Mutations in a minibinder designed against a Tenacibaculum acetyltransferase

The target is a GNAT family acetyltransferase from Tenacibaculum.

Target sequence: MGTTIKELTDSKKYFNILSEEWKELITPVWQQHASSSNIYGLFLNNELIGGGILFSKMPPFATQFEKDNATLFEKGYLYLGYVWVRENHRNKGYASNFLTLLKNEHPNQKYWLTIEEENLRYFYEQNGFTVYAESENEYPKEWILTYNG

Starting binder sequence: EDEYRIKIRVLMMLSDRVLERFIAEAERFDLRNLREFLEYILEERNRSDEEELVEELERMMERFDEDEFRMLVRLLRRRNRQ

Co-folded model of the target and the binder:
């Protein structure tokens, strides 16, 4: 049928579908973030195929550029991170479906995120995000994008 | 425990495969001190007392330039990529 989102309380279910890298990096520090964060899973026919994490505080391993923009939390933005679609479900619009479903679940909620790749910038812009800031350094260039509800 | 020790401890827990990918990235960008640091973790984490290893890794980080610190944080924080 279609896709749905659902908040996940079992973080291991979500971490297990992530890349090996992301799973290994988030798992040891998750306890420090769990109480201020919500995981949303994207489901297709009861199969968990993707999702993302909303952080109400700075996510793990934040860069200085991200820290310099932390006042976005005080302005009502949640940080959207770890947006992922399982490899066998990619390039079928499911990441955009996730963003649409998230917006419907939380009308008027504002989000921010950071990217380091220009093609991700265009993807998020097509989904209603706008560039809020760009880093000055070239290792790596970072963009902060916002969704203003 | 400070942010650098937390980063070191997370790196020490990574699988060989993930560490090898990080080493390759440091090599690709010619970040010698970072590459040596990551190689040392891969080689020594199962042989050394944990606290002694953390202390040695902290000393190795003293040689990092700004680009190496930025790359280390980038490797750890990949949250929005394919």
């Amino acid at each position: 049928m279609g896709t749905t989102i659902k908040e996940l309380t079992d973080s291991k279910k979500y971490f297990n579908i992530l890349s090996e890298e992301w799973k290994e990096l988030i798992t040891p520090v998750w306890q420090q973030h769990a109480s201020s964060s919500n995981i949303y899973g994207l489901f297709l026919n009861n199969e968990l195929i993707g999702g993302g994490i909303l952080f109400s505080k700075m996510p793990p391993f934040a860069t200085q550029f991200e820290k310099d923009n932390a006042t976005l939390f005080e302005k009502g933005y949640l940080y959207l991170g770890y947006v992922w679609v399982r490899e066998n479900h990619r390039n079928k619009g499911y990441a955009s479906n996730f963003l649409t479903l998230l917006k419907n679940e939380h009308p008027n909620q504002k989000y921010w995120l950071t990217i380091e790749e220009e093609n991700l910038r265009y993807f998020y812009e097509q989904n209603g995000f706008t560039v809020y800031a760009e880093s000055e350094n070239e290792y790596p260039k970072e963009w902060i994008l916002t969704y203003n509800g | 425990e400070d942010e650098y020790r937390i980063k070191i401890r997370v790196l020490m827990m990574l699988s060989d495969r993930v560490l090898e990918r990080f080493i390759a990235e440091a090599e690709r960008f010619d970040l010698r001190n970072l590459r040596e640091f990551l190689e040392y973790i891969l080689e020594e984490r199962n042989r050394s007392d944990e606290e002694e290893l953390v202390e040695e890794l902290e000393r190795m980080m003293e040689r990092f330039d700004e680009d190496e610190f930025r790359m280390l944080v980038r490797l750890l924080r990949r949250r929005n990529r394919q």

All structures and effects on binding described here come from computation rather than measurement.

1. The first variant combines L14->R and R74->W. In the starting binder, L14 lies in a loop against target E24 and L25, while R74, in helix 5, forms a salt bridge with target E116 and touches P140. In short, predicted binding is far worse. No reliable pose emerges, so the new side chains cannot be assigned contacts. Either putting a charge beside target L25 or replacing a salt bridge with a bulky ring could be responsible. The starting design remains the parent sequence.

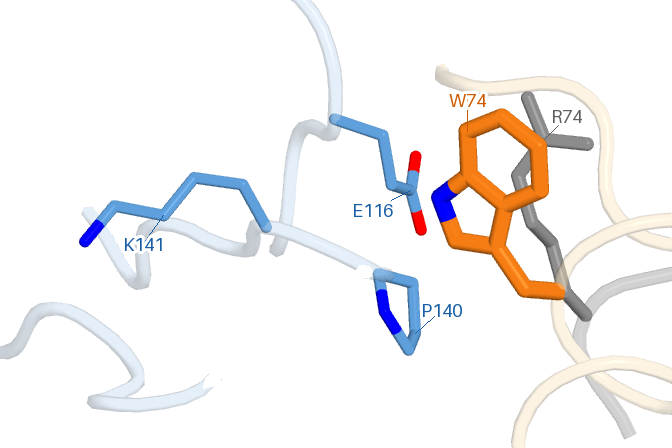
R74->W near target E116, P140 and K141, with the old side chain in gray, the new one in orange and target residues in blue. These views use one predicted model apiece and draw its polar contacts as dashes; the text goes by what most predictions agree on, which may be fewer bonds.

2. V10->L alters a helix 1 residue resting on target P28 and F61, and F22->I alters a helix 2 residue resting on target E21. According to the model, the pair probably impairs recognition of the target severely. L10 keeps the valine's partners, but I22 makes no lasting contact. Binder K7 also leaves target F61, although binder R79 gains a hydrogen bond to that residue's backbone. The larger leucine may displace helix 1, or the missing ring may weaken packing around helix 2. Neither mutation is kept.

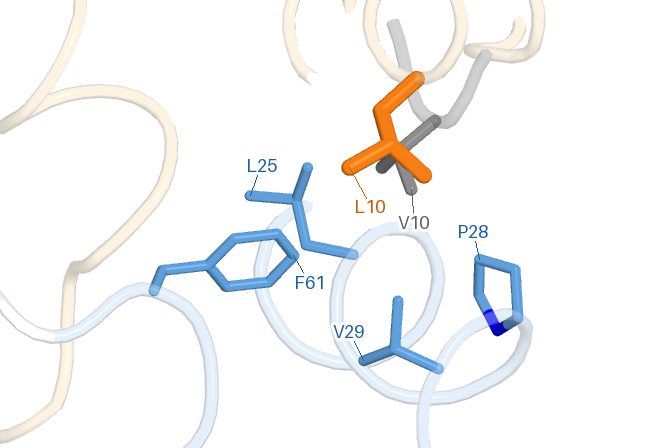
V10->L with target L25, P28, V29 and F61.

3. D2->E changes a loop residue with no persistent target contact, and R81->M changes one in the binder's C-terminal tail that lies against target W22. The prediction flags this pair as having possibly no effect on affinity. E2 remains out of contact and M81 still meets W22, which suggests that this contact needs no positive charge. The parent sequence is unchanged.

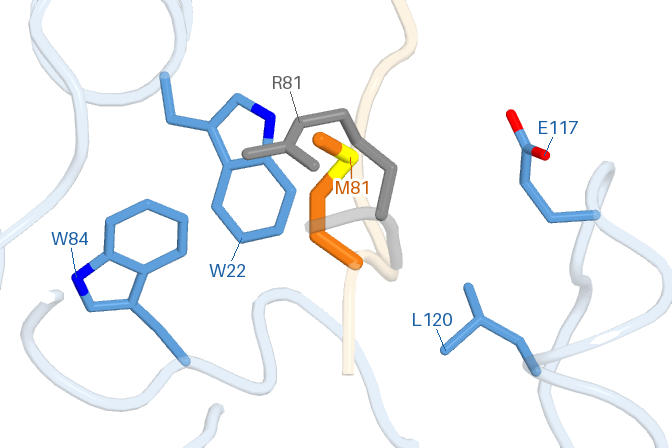
R81->M with target W22, W84, E117 and L120.

4. L14->F enlarges the binder residue beside target E24 and L25, while R17->E reverses the charge of a helix 2 residue paired with target E20. Together they render the binder far less potent in the prediction. The complex has no dependable pose. Repulsion between binder E17 and target E20 is a plausible cause, as is a poor fit of the rigid phenylalanine ring, and both mutations are discarded.

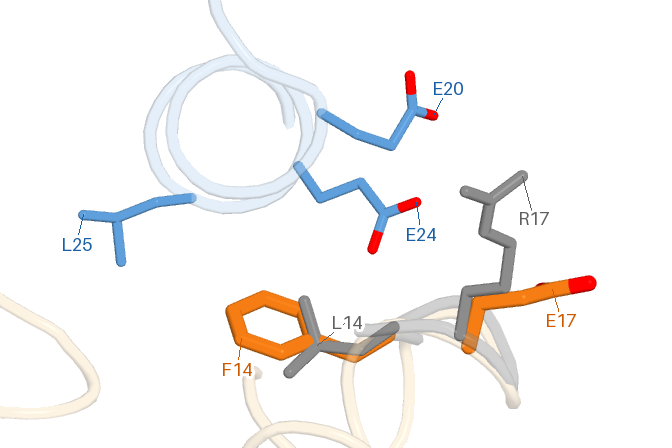
L14->F and R17->E with target E20, E24 and L25.

5. F22->H replaces the ring against target E21, and L76->I replaces a helix 5 leucine against target F61. Modelled binding is sharply down relative to the parent sequence. H22 keeps its contact with E21 and adds a hydrogen bond, but I76 loses F61 and the binder shifts. In helix 1, K7 separates from target F61 and V10 from target P28, while E3 leaves its salt bridge with target K67 and approaches the like charge of target E142. Isoleucine, which branches close to the backbone, may be poorly shaped to reach F61, though H22 could also drive the shift. The variant is set aside.

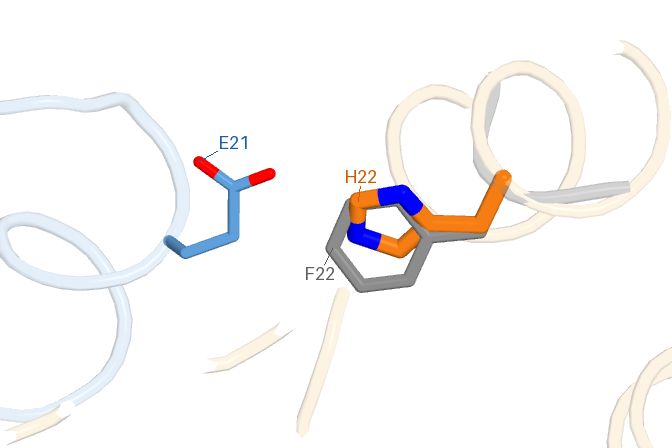
F22->H near target E21, with the old binder superimposed on the new pose.

6. This variant carries F22->R, R70->N and R78->H. Binder F22 contacts target E21, R70 grazes target N137 and Y139, and R78 forms a salt bridge with target E21 while contacting W22 through packing and a backbone hydrogen bond. In a word, the predicted outcome is worse. R22 takes over the salt bridge, N70 only brushes Y139, and H78 settles among target W22, Y79, G81 and Y82, hydrogen bonding to the backbone of Y82. Binder S15 gains a hydrogen bond to target E20, but L14 loses target L25. Every substitution of F22 has now accompanied a decline, hinting that a nonpolar ring matters there, though none is isolated. The parent sequence stands.

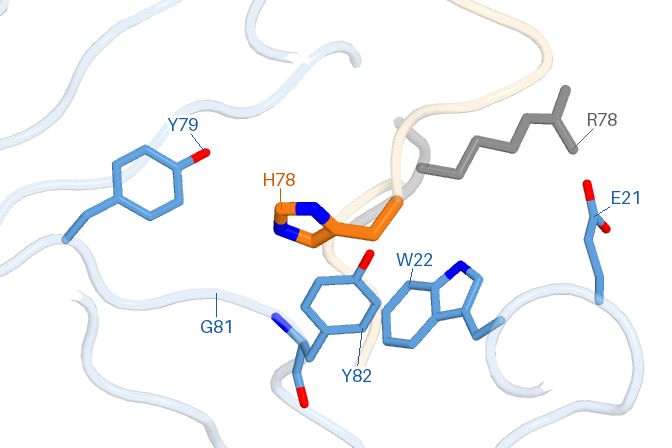
R78->H with target E21, W22, Y79, G81 and Y82.

7. R21->K shortens a helix 2 residue that forms a salt bridge with target E20, and R74->Y removes the charge paired with target E116, next to P140. The model indicates that the pair probably enhances recognition of the target. K21 pairs with target E21 instead, and Y74 lies against E116 and P140 without a salt bridge. Lysine may suit the spacing of the acidic side chains better, or the ring may pack favorably on the proline, and the two effects cannot be separated. This variant becomes the parent sequence.

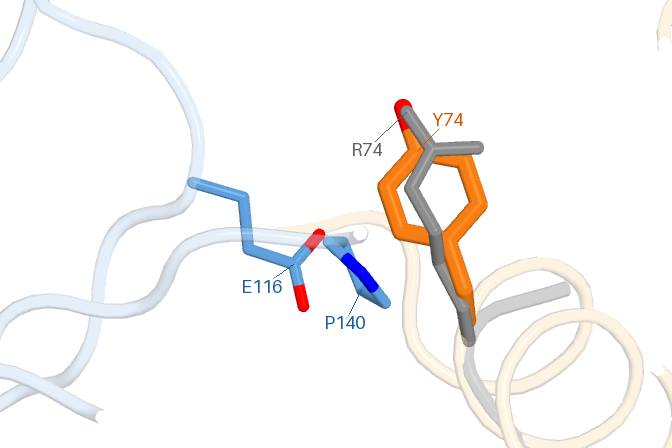
R74->Y with target E116 and P140.

8. The next mutations are S15->H, R81->W and Q82->I. Binder S15 hydrogen bonds to target E24 through both backbone and side chain. In the current parent's tail, R81 rests on target W84, while Q82 touches target F123 and makes a backbone hydrogen bond to R90. The prediction flags a possible loss of affinity. H15 preserves the bonds to E24, W81 spreads over target W84, V85, R90 and A95, and I82 meets target V83, F123 and Y124 but loses the bond to R90. Meanwhile binder R17 and V18 lose packing on target E20 and E24, respectively, although R78 gains target L25. Added tail contact apparently fails to offset a loosening of helix 2, and nothing is carried forward.

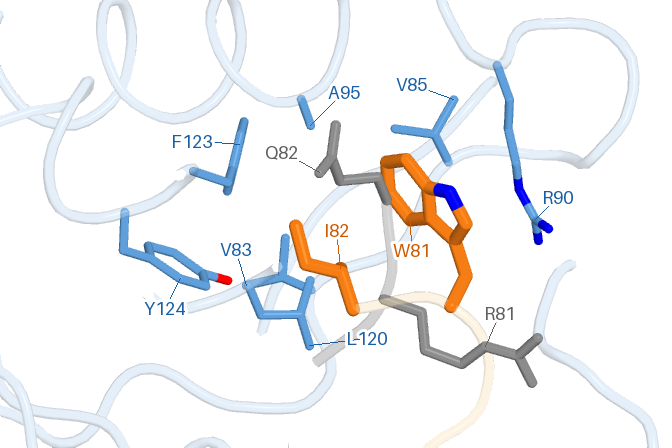
R81->W and Q82->I with target V83, V85, R90, A95, L120, F123 and Y124.

9. R79->V and R81->M remove two charges from the binder's tail. R79 lies against target T114 and E116 and forms salt bridges with E116 and E142, while R81 contacts target W84. These mutations leave the binder neither more nor less potent in the model. V79 only grazes target W22, and M81 grazes W22 and L120. The lost salt bridges may be worth little because a mobile tail holds them only transiently. The parent sequence is retained.

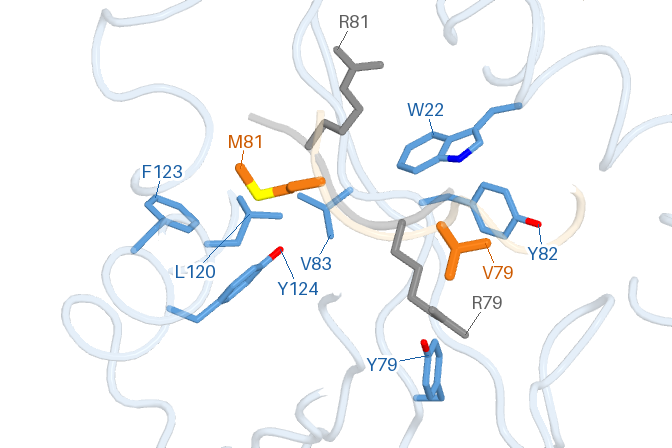
R79->V and R81->M with target W22, Y79, Y82, V83, L120, F123 and Y124.

10. K7->N shortens a helix 1 side chain that rests on target F61. Computed binding is level with that of the parent sequence. N7 hardly reaches the ring, so the lysine's packing appears to be a minor contribution. The mutation is not adopted.

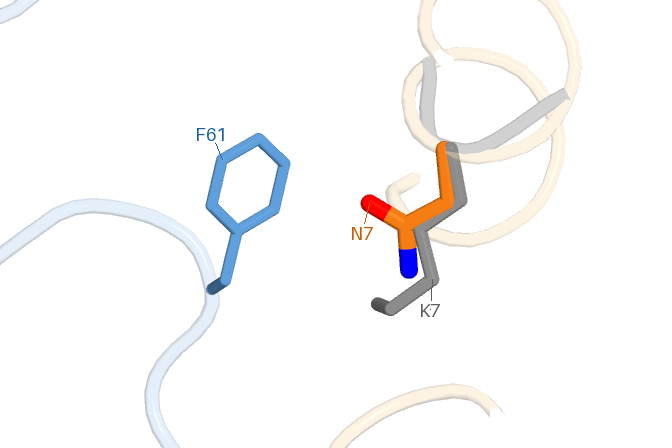
K7->N beside target F61.

11. R79->F replaces the arginine paired with target E116 and E142, and N80->H replaces a tail residue that hydrogen bonds to the backbone of target V83 and T114. The predicted effect is best summed up as neutral. F79 moves against target E21, and H80 against target S19, E21, W22 and W84. The tail seems able to exchange one surface for another at little cost, and the parent sequence stays as it is.

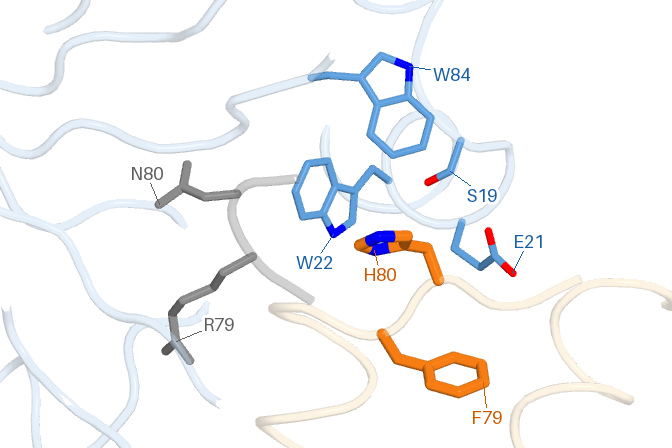
N80->H and R79->F with target S19, E21, W22 and W84, the old binder being superimposed on the new pose.

12. L76->M changes only the helix 5 residue that lies on target F61. By the model's account, it probably improves recognition of the target. M76 keeps F61 and also reaches target L25. The long, flexible, unbranched side chain probably fills the space between these hydrophobic residues better than leucine does. The gain belongs to this mutation alone, and M76 enters the parent sequence.

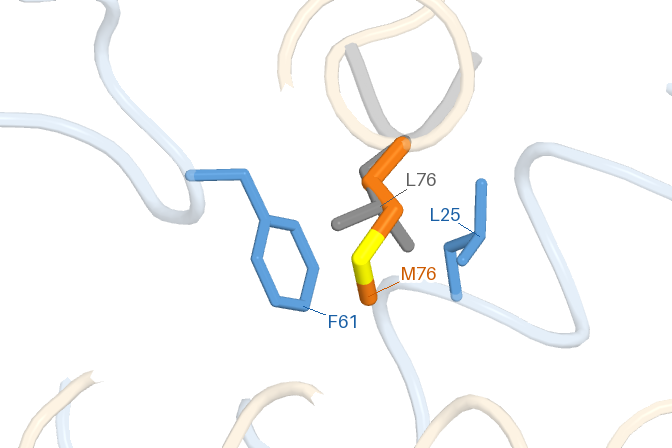
L76->M with target L25 and F61.

13. R79->H alters a tail arginine that now touches target E116 and forms a salt bridge with target E117. It is flagged as possibly making no difference to predicted affinity. H79 turns to target E21 and W22, and binder R77 gains contact with target P59. As with valine and phenylalanine, the result suggests that the charge at position 79 is dispensable. The parent sequence keeps R79.

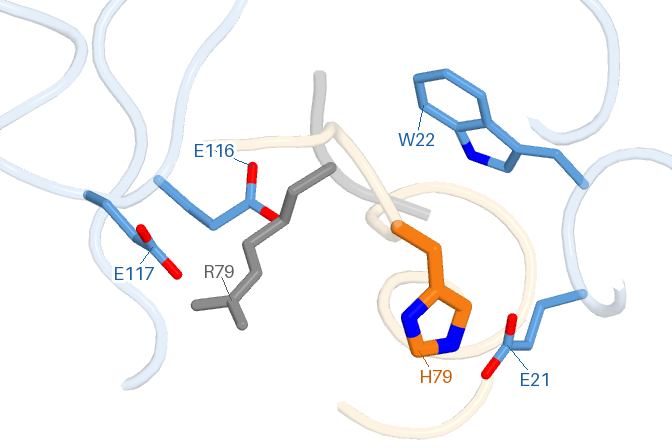
R79->H with target E21, W22, E116 and E117.

14. This variant combines R17->K, Y74->R and N80->G. Binder R17 packs and pairs with target E20, Y74 lies on target E116 and P140, and N80 hydrogen bonds to the backbone of target Y82 and V83. The combination is predicted to make the binder more potent. K17 preserves the interaction with E20, R74 restores the salt bridge to E116 while touching P140, and G80 merely brushes target W22 and L120. Binder R77 gains target P59, and R79 gains salt bridges to target E66 and E116. Glycine may free the tail to bring its arginines toward these glutamates, but no single mutation can be credited. All three pass into the parent sequence.

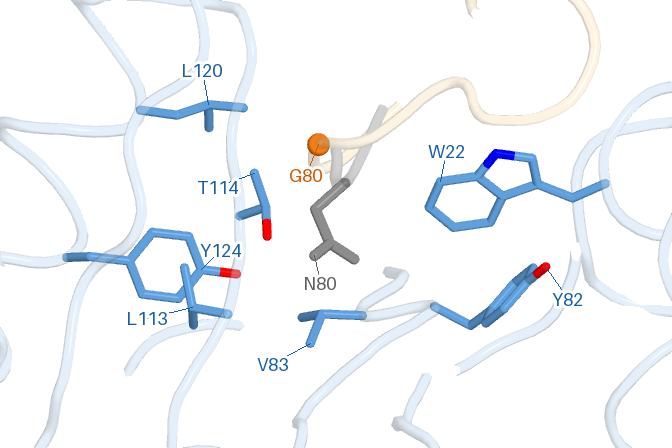
N80->G with target W22, Y82, V83, L113, T114, L120 and Y124.

15. I6->N changes a helix 1 residue that grazes target V29, K17->E reverses the charge paired with target E20, and V18->I enlarges a helix 2 residue against target E20, E21 and E24. Predicted binding is down from the parent sequence. N6 lightly touches target V29 and Q32, E17 has no stable contact, and I18 loses E24. Binder K21 gives up its salt bridge with target E21, which R78 takes over, and Q82 loses its hydrogen bond to target R90. As in variant 4, a glutamate facing this acidic patch is a likely contributor, and the mutations are dropped.

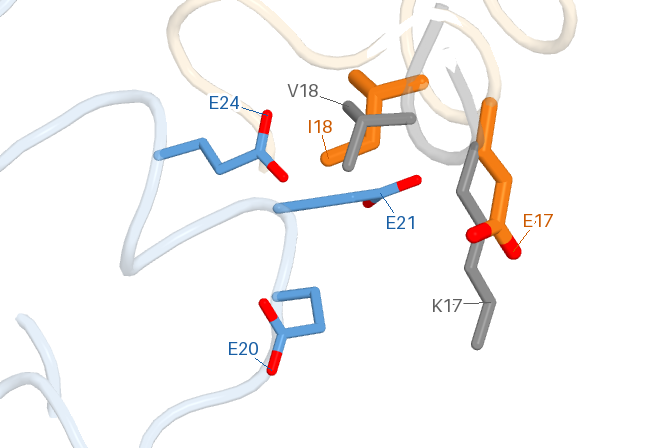
V18->I and K17->E with target E20, E21 and E24.

16. Here E3->Y accompanies L14->R and R79->D. Binder E3 forms a salt bridge with target K67, L14 sits on target E24 and L25, and R79 lies along target T114 while pairing with E66, E116 and E142. The predicted outcome is, in brief, much worse. No trustworthy pose is obtained. L14->R also appears in the similarly affected variant 1, which makes it a suspect, but the lost pairing with K67 or an aspartate among target glutamates may contribute. The parent sequence is kept.

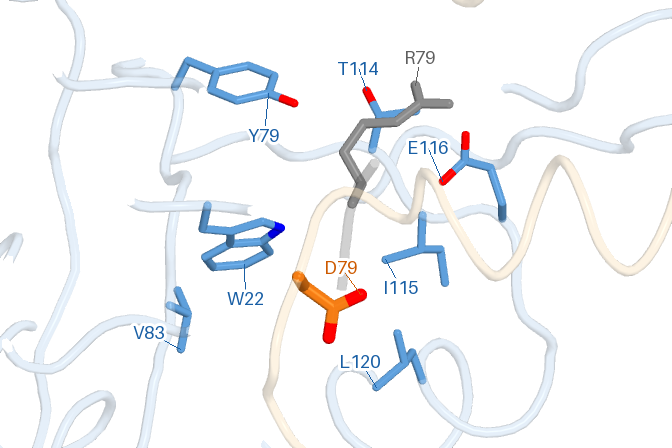
R79->D with target W22, Y79, V83, T114, I115, E116 and L120.

17. E3->V removes the partner of target K67, and M76->W enlarges the residue lying between target L25 and F61. In the model, the pair probably weakens recognition of the target greatly. V3 has no sustained contact, and W76 touches F61 but not L25. Binder R77 also loses target P59, and R79 loses its packing on target E142. Tryptophan may be too bulky and rigid for the space methionine fills, although the lost salt bridge could matter as well. Neither mutation is retained.

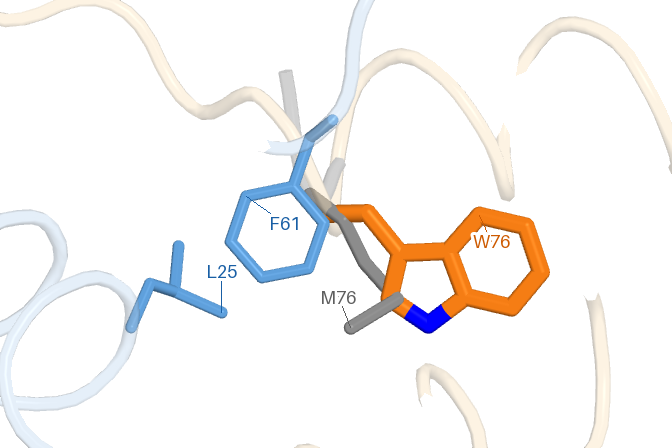
M76->W with target L25 and F61.

The best design overall is variant 14, whose sequence is: EDEYRIKIRVLMMLSDKVLEKFIAEAERFDLRNLREFLEYILEERNRSDEEELVEELERMMERFDEDEFRMLVRLMRRRGRQ

It differs from the start by R17->K, R21->K, L76->M and N80->G, with position 74 restored to arginine. It is predicted to bind far better than the starting design, and its interface is modelled with confidence.

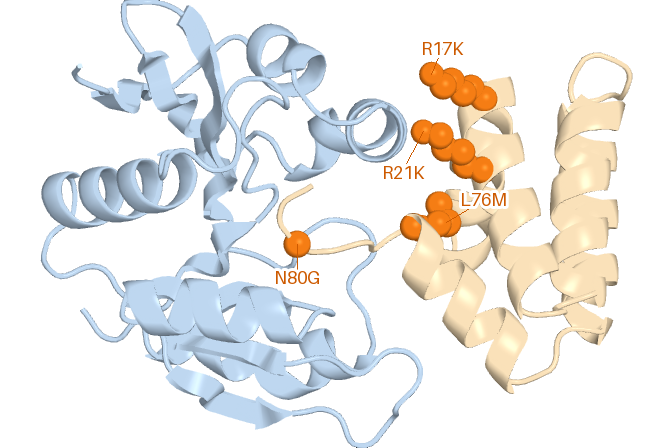
The whole final complex, with the target in pale blue, the binder in pale orange and side chains that differ from the start as orange spheres.

The predictions favor a binder that covers the hydrophobic patch of target L25, P28 and F61 with aliphatic side chains of moderate size, here V10, M13, L14 and M76. The clearest evidence is for methionine at position 76, which improves on leucine, whereas isoleucine and tryptophan occur only in much poorer variants. Arginine or phenylalanine at binder position 14 always accompanies the loss of a reliable pose, though neither is tested alone.

Around this patch, the predictions favor complementary charges. Binder K17 and K21 pair with target E20 and E21, while S15 hydrogen bonds to target E24 and V18 packs against all three glutamates. Binder R74 and R77 pair with target E116 and E66, respectively, although tyrosine also serves at 74. Binder E3 answers target K67. Judging from combined mutations, it seems prudent to keep E3 and F22 and to avoid acidic residues at 17 and 79. Binder positions 2, 7, 79 and 81 tolerate several of the changes tried, and the best design has a flexible glycine at 80, but greater hydrophobic bulk in the tail brings no predicted gain in these variants.